# Reshaping a nanobody's interface with a glycosyl transferase

The starting design was a nanobody modelled against a largely hydrophobic patch on a glycosyl transferase from Pseudomonadota. All structures and outcomes described here are computed predictions, untested by experiment.

Target sequence: MNAKPINVVCIKWGEKYPAYYVNRLYRGVTRFLDRPFAFHCFTDRGEGIDDGVVLHDLPREDFEADLLAAMQRRGRKGAWRKVSLFRPGLAGMEGQMLGFDLDVVITGDLAPIVDTAPEKVAMRREWRYAWKGQPGGHGSVFVFDPAKHPYLYEDFARDPAGAVAANKGSEQYYTSMSAYRRGELVYLPGDMVSSFKYDAARLFPLNHLLPPRLPGNCRVMCFHGRPKMEEAVEGFRAGPLDSTLAADWLRRYWVEA

Starting nanobody: EVQLVESGGGLVQPGGSLTLSCAASGFTFRLMDMAWYRQAPGKKRELVAGIDRDGIAGYMDSVKGRFTISRDNAKNSVYLQMNSLRAEDTAVYYCAASNLRRGGRLFYWGQGTLVTVSS

A model of the two together, with the target as the first chain:
Amino acid sequence: MNAKPINVVCIKWGEKYPAYYVNRLYRGVTRFLDRPFAFHCFTDRGEGIDDGVVLHDLPREDFEADLLAAMQRRGRKGAWRKVSLFRPGLAGMEGQMLGFDLDVVITGDLAPIVDTAPEKVAMRREWRYAWKGQPGGHGSVFVFDPAKHPYLYEDFARDPAGAVAANKGSEQYYTSMSAYRRGELVYLPGDMVSSFKYDAARLFPLNHLLPPRLPGNCRVMCFHGRPKMEEAVEGFRAGPLDSTLAADWLRRYWVEA
Amino acid sequence: EVQLVESGGGLVQPGGSLTLSCAASGFTFRLMDMAWYRQAPGKKRELVAGIDRDGIAGYMDSVKGRFTISRDNAKNSVYLQMNSLRAEDTAVYYCAASNLRRGGRLFYWGQGTLVTVSS
Repeated sequence: MNAKPINVVCIKWGEKYPAYYVNRLYRGVTRFLDRPFAFHCFTDRGEGIDDGVVLHDLPREDFEADLLAAMQRRGRKGAWRKVSLFRPGLAGMEGQMLGFDLDVVITGDLAPIVDTAPEKVAMRREWRYAWKGQPGGHGSVFVFDPAKHPYLYEDFARDPAGAVAANKGSEQYYTSMSAYRRGELVYLPGDMVSSFKYDAARLFPLNHLLPPRLPGNCRVMCFHGRPKMEEAVEGFRAGPLDSTLAADWLRRYWVEA
Repeated sequence: EVQLVESGGGLVQPGGSLTLSCAASGFTFRLMDMAWYRQAPGKKRELVAGIDRDGIAGYMDSVKGRFTISRDNAKNSVYLQMNSLRAEDTAVYYCAASNLRRGGRLFYWGQGTLVTVSS
């Protein structure tokens, strides 16, 4: 039996991320995933995205108005559009989905991430929840087969306002906790999925003397919050505790060629 | 109680050498990033050198090539070897430790040791 190709997915809307974020992510996946895959980008603007990327319009949902109203009532801004990616059979995709936020850099072989728990929902444990001894995943990387976990989409679509309210307005909390409550959440190896802010950046005062490190077993570097990759490459100018020197190793991994 | 105790300061001629030591107690030394700061009269305290828990060292440009920071986890100590000393290196030198905590950091200072570079 031939394994189905892995469906690598990302979503891009609005003006926050330029097209080269998609292209550089695509290049990283091509470099470090030695498995059959298709790379899908769901977007409202496909200009400048590499021809090797399968482009899709943003999913349209009957619940969009209700979702928007619920978010406005709570004053929250969220990437809840990501939940539309969990729809079983979306865009004809079958089998395992490997999802990334656009603000990640691939730095090593992705096979162990894909293979962590094929029957479960695999996510990186959220750094701050882990520090507090609480369950929950970070949305930067996820691996699961949507057909095996239809509740992620279907429960949300049934009551988007309730899902937003019950989950602190956080999509990643909704997704990870829905799987957790069913005993289906598994954490990716923490040393394979790193935070630039928490793992690569040096702690004060060394952040002024030493450039950010690339942890030895890192496969995915997440740039959640600040800095983003452009800032990190050049050196992030912030207050004394959060500034970084230039992360030159990014020039080897975050490329458009 | 956290304590950082510097020693080895003194009077030295330009071009001379001096080794500063910092003995640490009251925390798990091997898990800490360590640093040396200095403060010249009328100036703000400035970072001179630092060394992470894995022994990777970094230096400010003005001392690079002349100063060497090192650590000995068995002795809970950090050292600053200062060579080719110049008058502008005259300062009180402070040992510092950064406590690695989840989601936060603590910062400890020593009392300082005076280095005077003078003819």

Residues are numbered sequentially along each chain, not by an antibody scheme.

The nanobody sat over the target's loop and helix from Arg202 to Leu210. Its framework Leu47 rested against target Pro205 and Leu209, and its CDR1 Asp33 against Leu206. In CDR2, Asp52 formed a salt bridge with target Arg202, while Ile56 met Leu210. In CDR3, Ser98 hydrogen-bonded to the backbone of target Phe204, Phe107 lay against Phe204 and Pro205, and Arg102 reached Trp131.

## The CDR3 loop

The binder substitution Asn99→Val outperformed the starting design in silico. Asparagine had made no steady target contact, and valine only grazed target Leu203. Elsewhere, binder Ala35 met target Pro205, and binder Arg105 gained a salt bridge to Asp242 and a hydrogen bond to the Leu241 backbone. Valine's branched side chain restricts backbone motion, so it may have favored a loop shape that positioned Arg105. This variant became the best design so far.

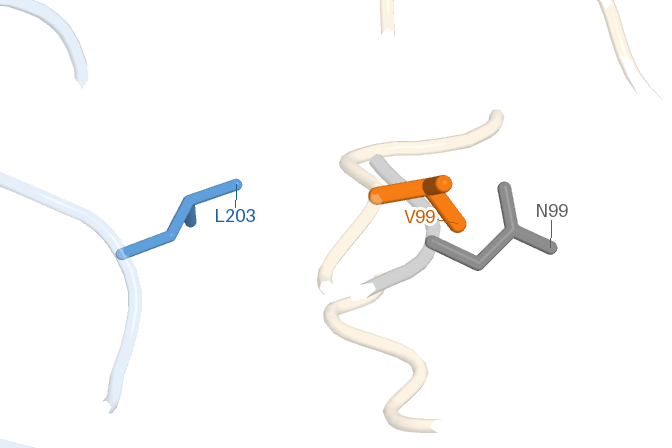
Asn99→Val near target Leu203, with the old side chain in gray, the new one in orange and the target in blue. Each close-up shows one of several predicted models, with close polar atoms joined by dashes; the text goes by what most predictions agree on, which may be fewer bonds.

Further along CDR3, Gly104→Arg gave a variant predicted to bind more tightly still, and it was carried forward. Neither residue contacted the target steadily, and binder Ala35 lost its contact with Pro205, so the contacts did not explain the gain. Replacing a flexible glycine may have steadied the loop.

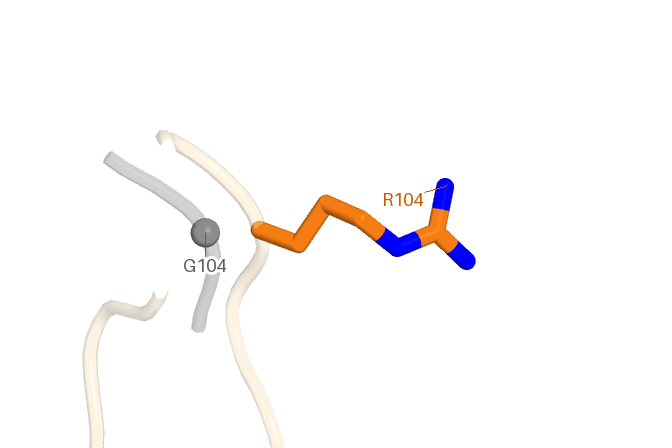
Gly104→Arg, with no target residue close enough to be drawn.

## CDR2 and the edge of CDR3

In CDR2, Gly58→Trp left predicted binding about unchanged and was not kept. Glycine had skimmed target Leu209 and Leu210, whereas tryptophan settled against Leu209. Binder Asp33 gained packing and a backbone hydrogen bond with target Leu203, and binder Leu100 reached Tyr198. However, binder Tyr37, Leu47 and Ile56 lost contact with Pro205, Leu209 and Leu210, respectively. The gains and losses appeared to cancel.

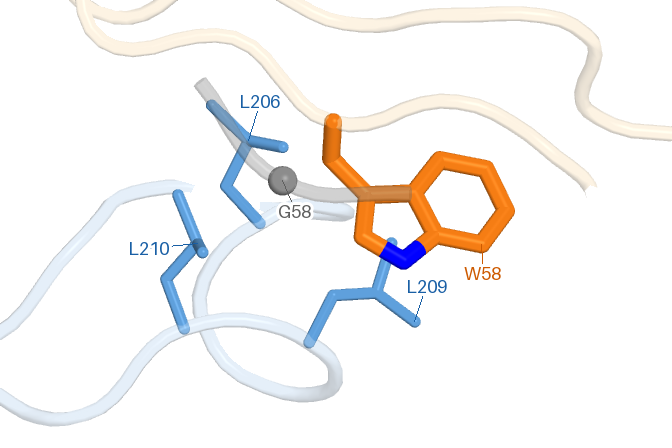
Gly58→Trp beside target Leu206, Leu209 and Leu210.

The Arg53→Ile variant, also in CDR2, performed much like the best design so far in silico and was set aside. Arginine had only brushed target Leu203, and isoleucine found no steady partner. Binder Ser98 also lost its packing with Leu203. The arginine's charge seemed to contribute little here.

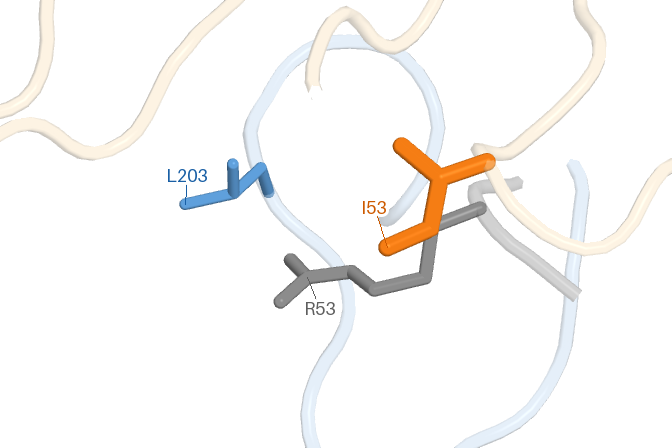
Arg53→Ile near target Leu203.

Back in CDR3, Arg104→Ile made no appreciable difference to predicted binding, so arginine stayed. Neither side chain engaged the target steadily. Because a hydrophobic residue served about as well as a charged one, the earlier gain probably came from removing glycine rather than adding charge.

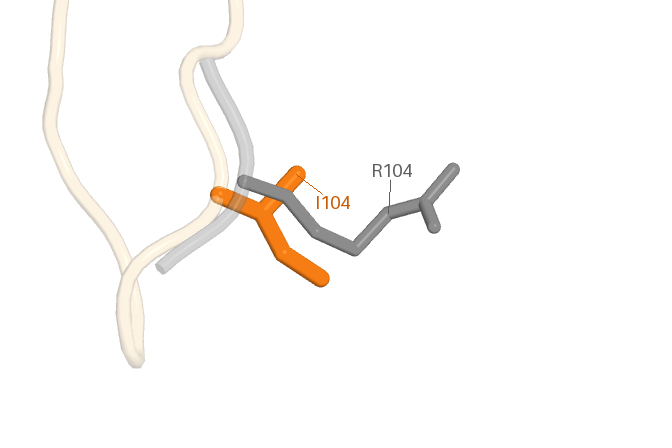
Arg104→Ile, with no target residue near enough to show.

## The surface facing target Leu203 and Leu206

With Gly50→Leu in CDR2, the nanobody was predicted to bind far more weakly, and the substitution was dropped. Leucine turned glycine's faint contacts with target Leu206 and Leu209 into closer packing. Binder Asp33 and Leu100 also met target Leu203 and Tyr198, respectively, and binder Arg105 hydrogen-bonded to the Lys197 backbone. Yet binder Tyr37, Ile56 and Met60 came away from Pro205, Leu210 and Leu209. The added bulk may have propped the surrounding surfaces apart, a cost that hydrophobic chemistry alone could not repay.

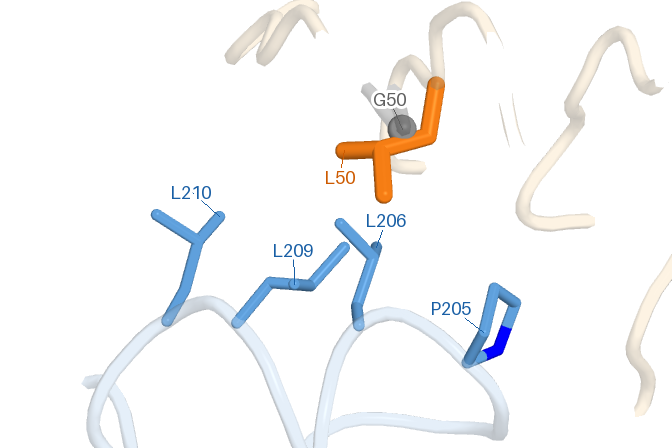
Gly50→Leu among target Pro205, Leu206, Leu209 and Leu210.

Asp33→Arg, in CDR1, outperformed the best design so far in silico and was carried forward. Aspartate had rested against target Leu206, while arginine spanned both Leu206 and Leu203. Arginine's long hydrocarbon stem can lie along leucines while its charged tip reaches water, which plausibly suited this patch better than aspartate's closely held charge.

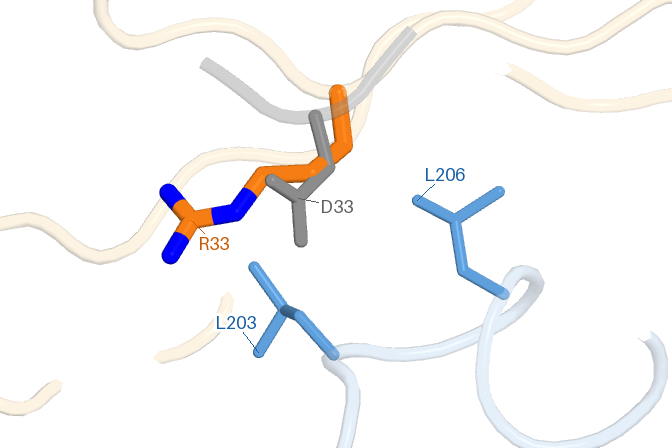
Asp33→Arg beside target Leu203 and Leu206.

The CDR2 substitution Gly50→Met underperformed by a wide margin in silico and was discarded. Glycine had lightly touched target Leu206 and Leu209, but the variant could not be placed reliably on the target, leaving its contacts unknown. Even a flexible side chain may have been too large here.

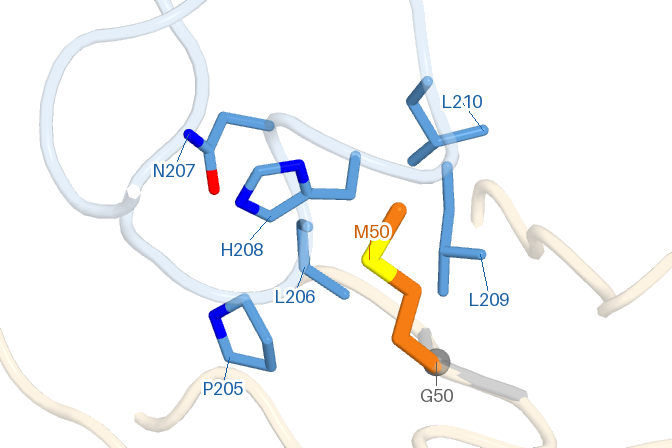
Gly50→Met laid onto the earlier design's pose, with target residues Pro205 through Leu210.

At the same position, Gly50→Trp gave a variant predicted to bind much more weakly, so glycine remained. No dependable binding arrangement emerged. A rigid indole ring would presumably be hard to fit where glycine had approached the target's leucines.

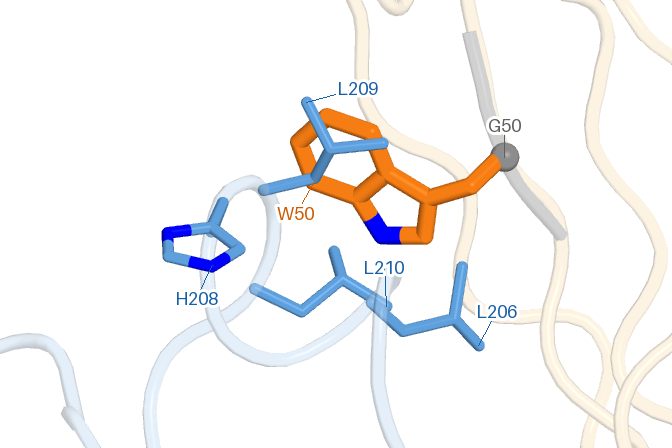
Gly50→Trp overlaid on the earlier design's pose, with target Leu206, His208, Leu209 and Leu210.

In CDR1, Arg33→Phe underperformed the best design so far in silico and was not retained. Phenylalanine contacted target Leu203 and Leu206, as arginine had, and binder Asp54 even gained a salt bridge to target Arg213. These contacts did not account for the decline, although arginine's flexibility or charge may have mattered.

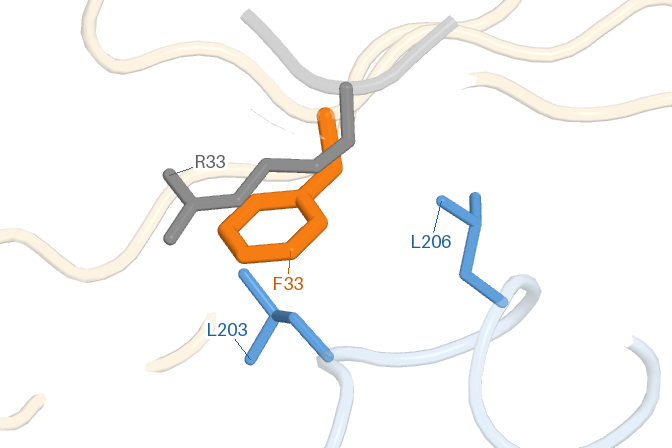
Arg33→Phe beside target Leu203 and Leu206.

## CDR3 beside target Asp242

The binder's Arg105→Lys substitution was about neutral in silico, and arginine was kept. Lysine preserved the packing with target Leu203 and the salt bridge to Asp242, but lost the hydrogen bond to the Leu241 backbone. This suggested that the hydrogen bond was dispensable when a long, positive side chain remained.

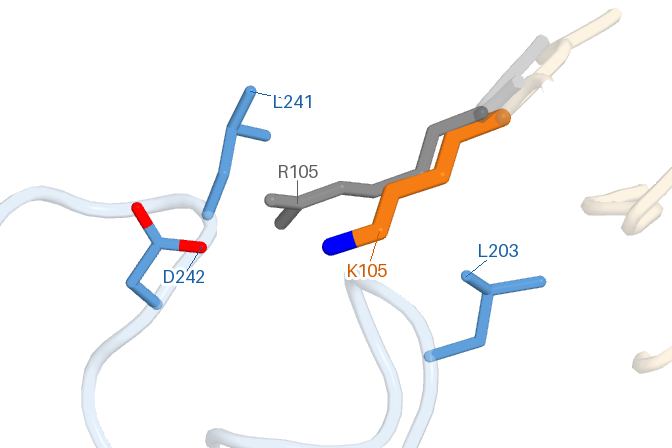
Arg105→Lys with target Leu203, Leu241 and Asp242.

## CDR2 along target Leu209

The Gly58→Leu variant was predicted to bind far more weakly and was dropped. Where glycine had skimmed target Leu209 and Leu210, leucine pressed against both and against Leu206, and the nanobody shifted. Binder Arg33, Ala35 and Tyr37 moved onto target Phe204, while Arg33 lost Leu206, and binder Tyr37 and Leu47 lost Pro205. Since the larger tryptophan had been tolerated in an earlier design, size alone was an unlikely cause. Leucine's branched shape may have forced a less favorable fit.

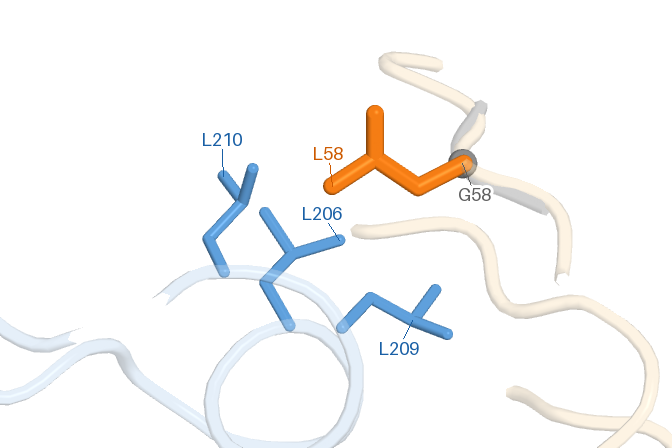
Gly58→Leu with target Leu206, Leu209 and Leu210, the old binder laid onto the new pose.

Next door, Tyr59→Arg roughly matched the best design so far in silico and was not adopted. Both side chains made only glancing contact with target Leu209, consistent with a position that contributed little to the interface.

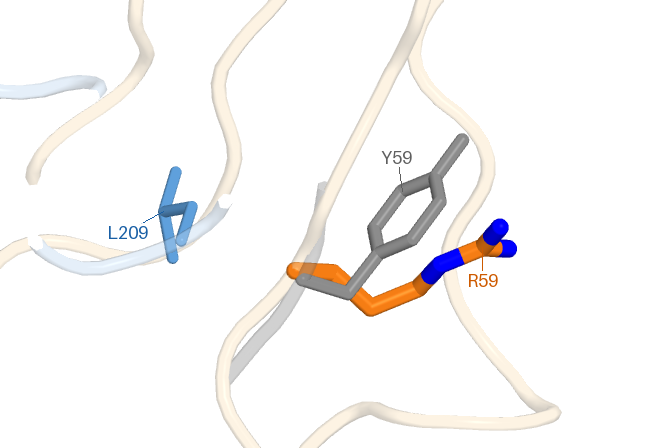
Tyr59→Arg near target Leu209.

The binder substitution Gly50→Asn underperformed heavily in silico and was not kept. Its placement on the target was too uncertain to reveal what replaced glycine's light contacts with Leu206 and Leu209. Polar, aliphatic and aromatic replacements had all fared badly, pointing to a shortage of space.

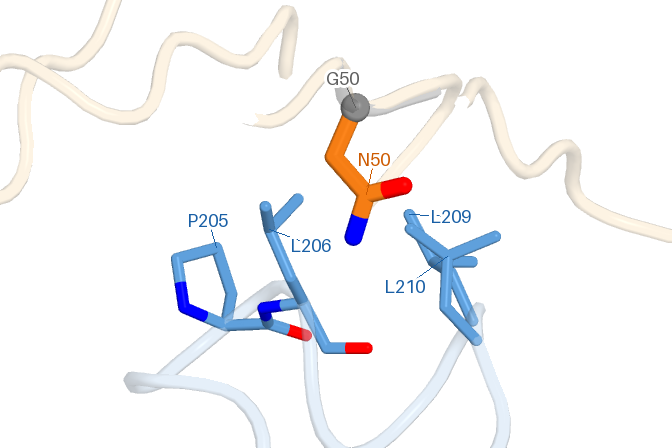
Gly50→Asn superimposed on the earlier design's pose, with target Pro205, Leu206, Leu209 and Leu210.

## The whole interface

The overall best design combined Asp33→Arg, Asn99→Val and Gly104→Arg. It was predicted to bind far more tightly than the starting nanobody, and its interface was modelled with confidence.

Final nanobody: EVQLVESGGGLVQPGGSLTLSCAASGFTFRLMRMAWYRQAPGKKRELVAGIDRDGIAGYMDSVKGRFTISRDNAKNSVYLQMNSLRAEDTAVYYCAASVLRRGRRLFYWGQGTLVTVSS

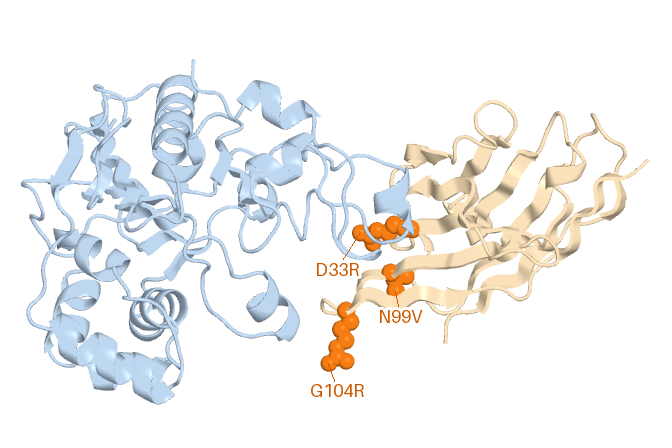
The final complex, with the target in pale blue, the binder in pale orange and the substituted side chains Arg33, Val99 and Arg104 as orange spheres.

The predictions favored a binder that covered the target's hydrophobic stretch without crowding it. Binder Tyr37, Leu47, Ile56, Met60, Leu100 and Phe107 supplied aromatic and aliphatic surfaces for target Leu203, Phe204, Pro205, Leu209 and Leu210. Polar links came from binder Asp52 to Arg202, Ser98 to the Phe204 backbone, and a long, positive side chain at 105 to Asp242.

At binder position 33, the predictions preferred arginine to aspartate or phenylalanine. They also favored valine at 99 and either arginine or isoleucine at 104, probably through loop shape, while the substitutions at 53 and 59 brought no benefit. The changes to avoid were leucine at 58 and every tested replacement of Gly50, where the target's leucines appeared to need the room that glycine left.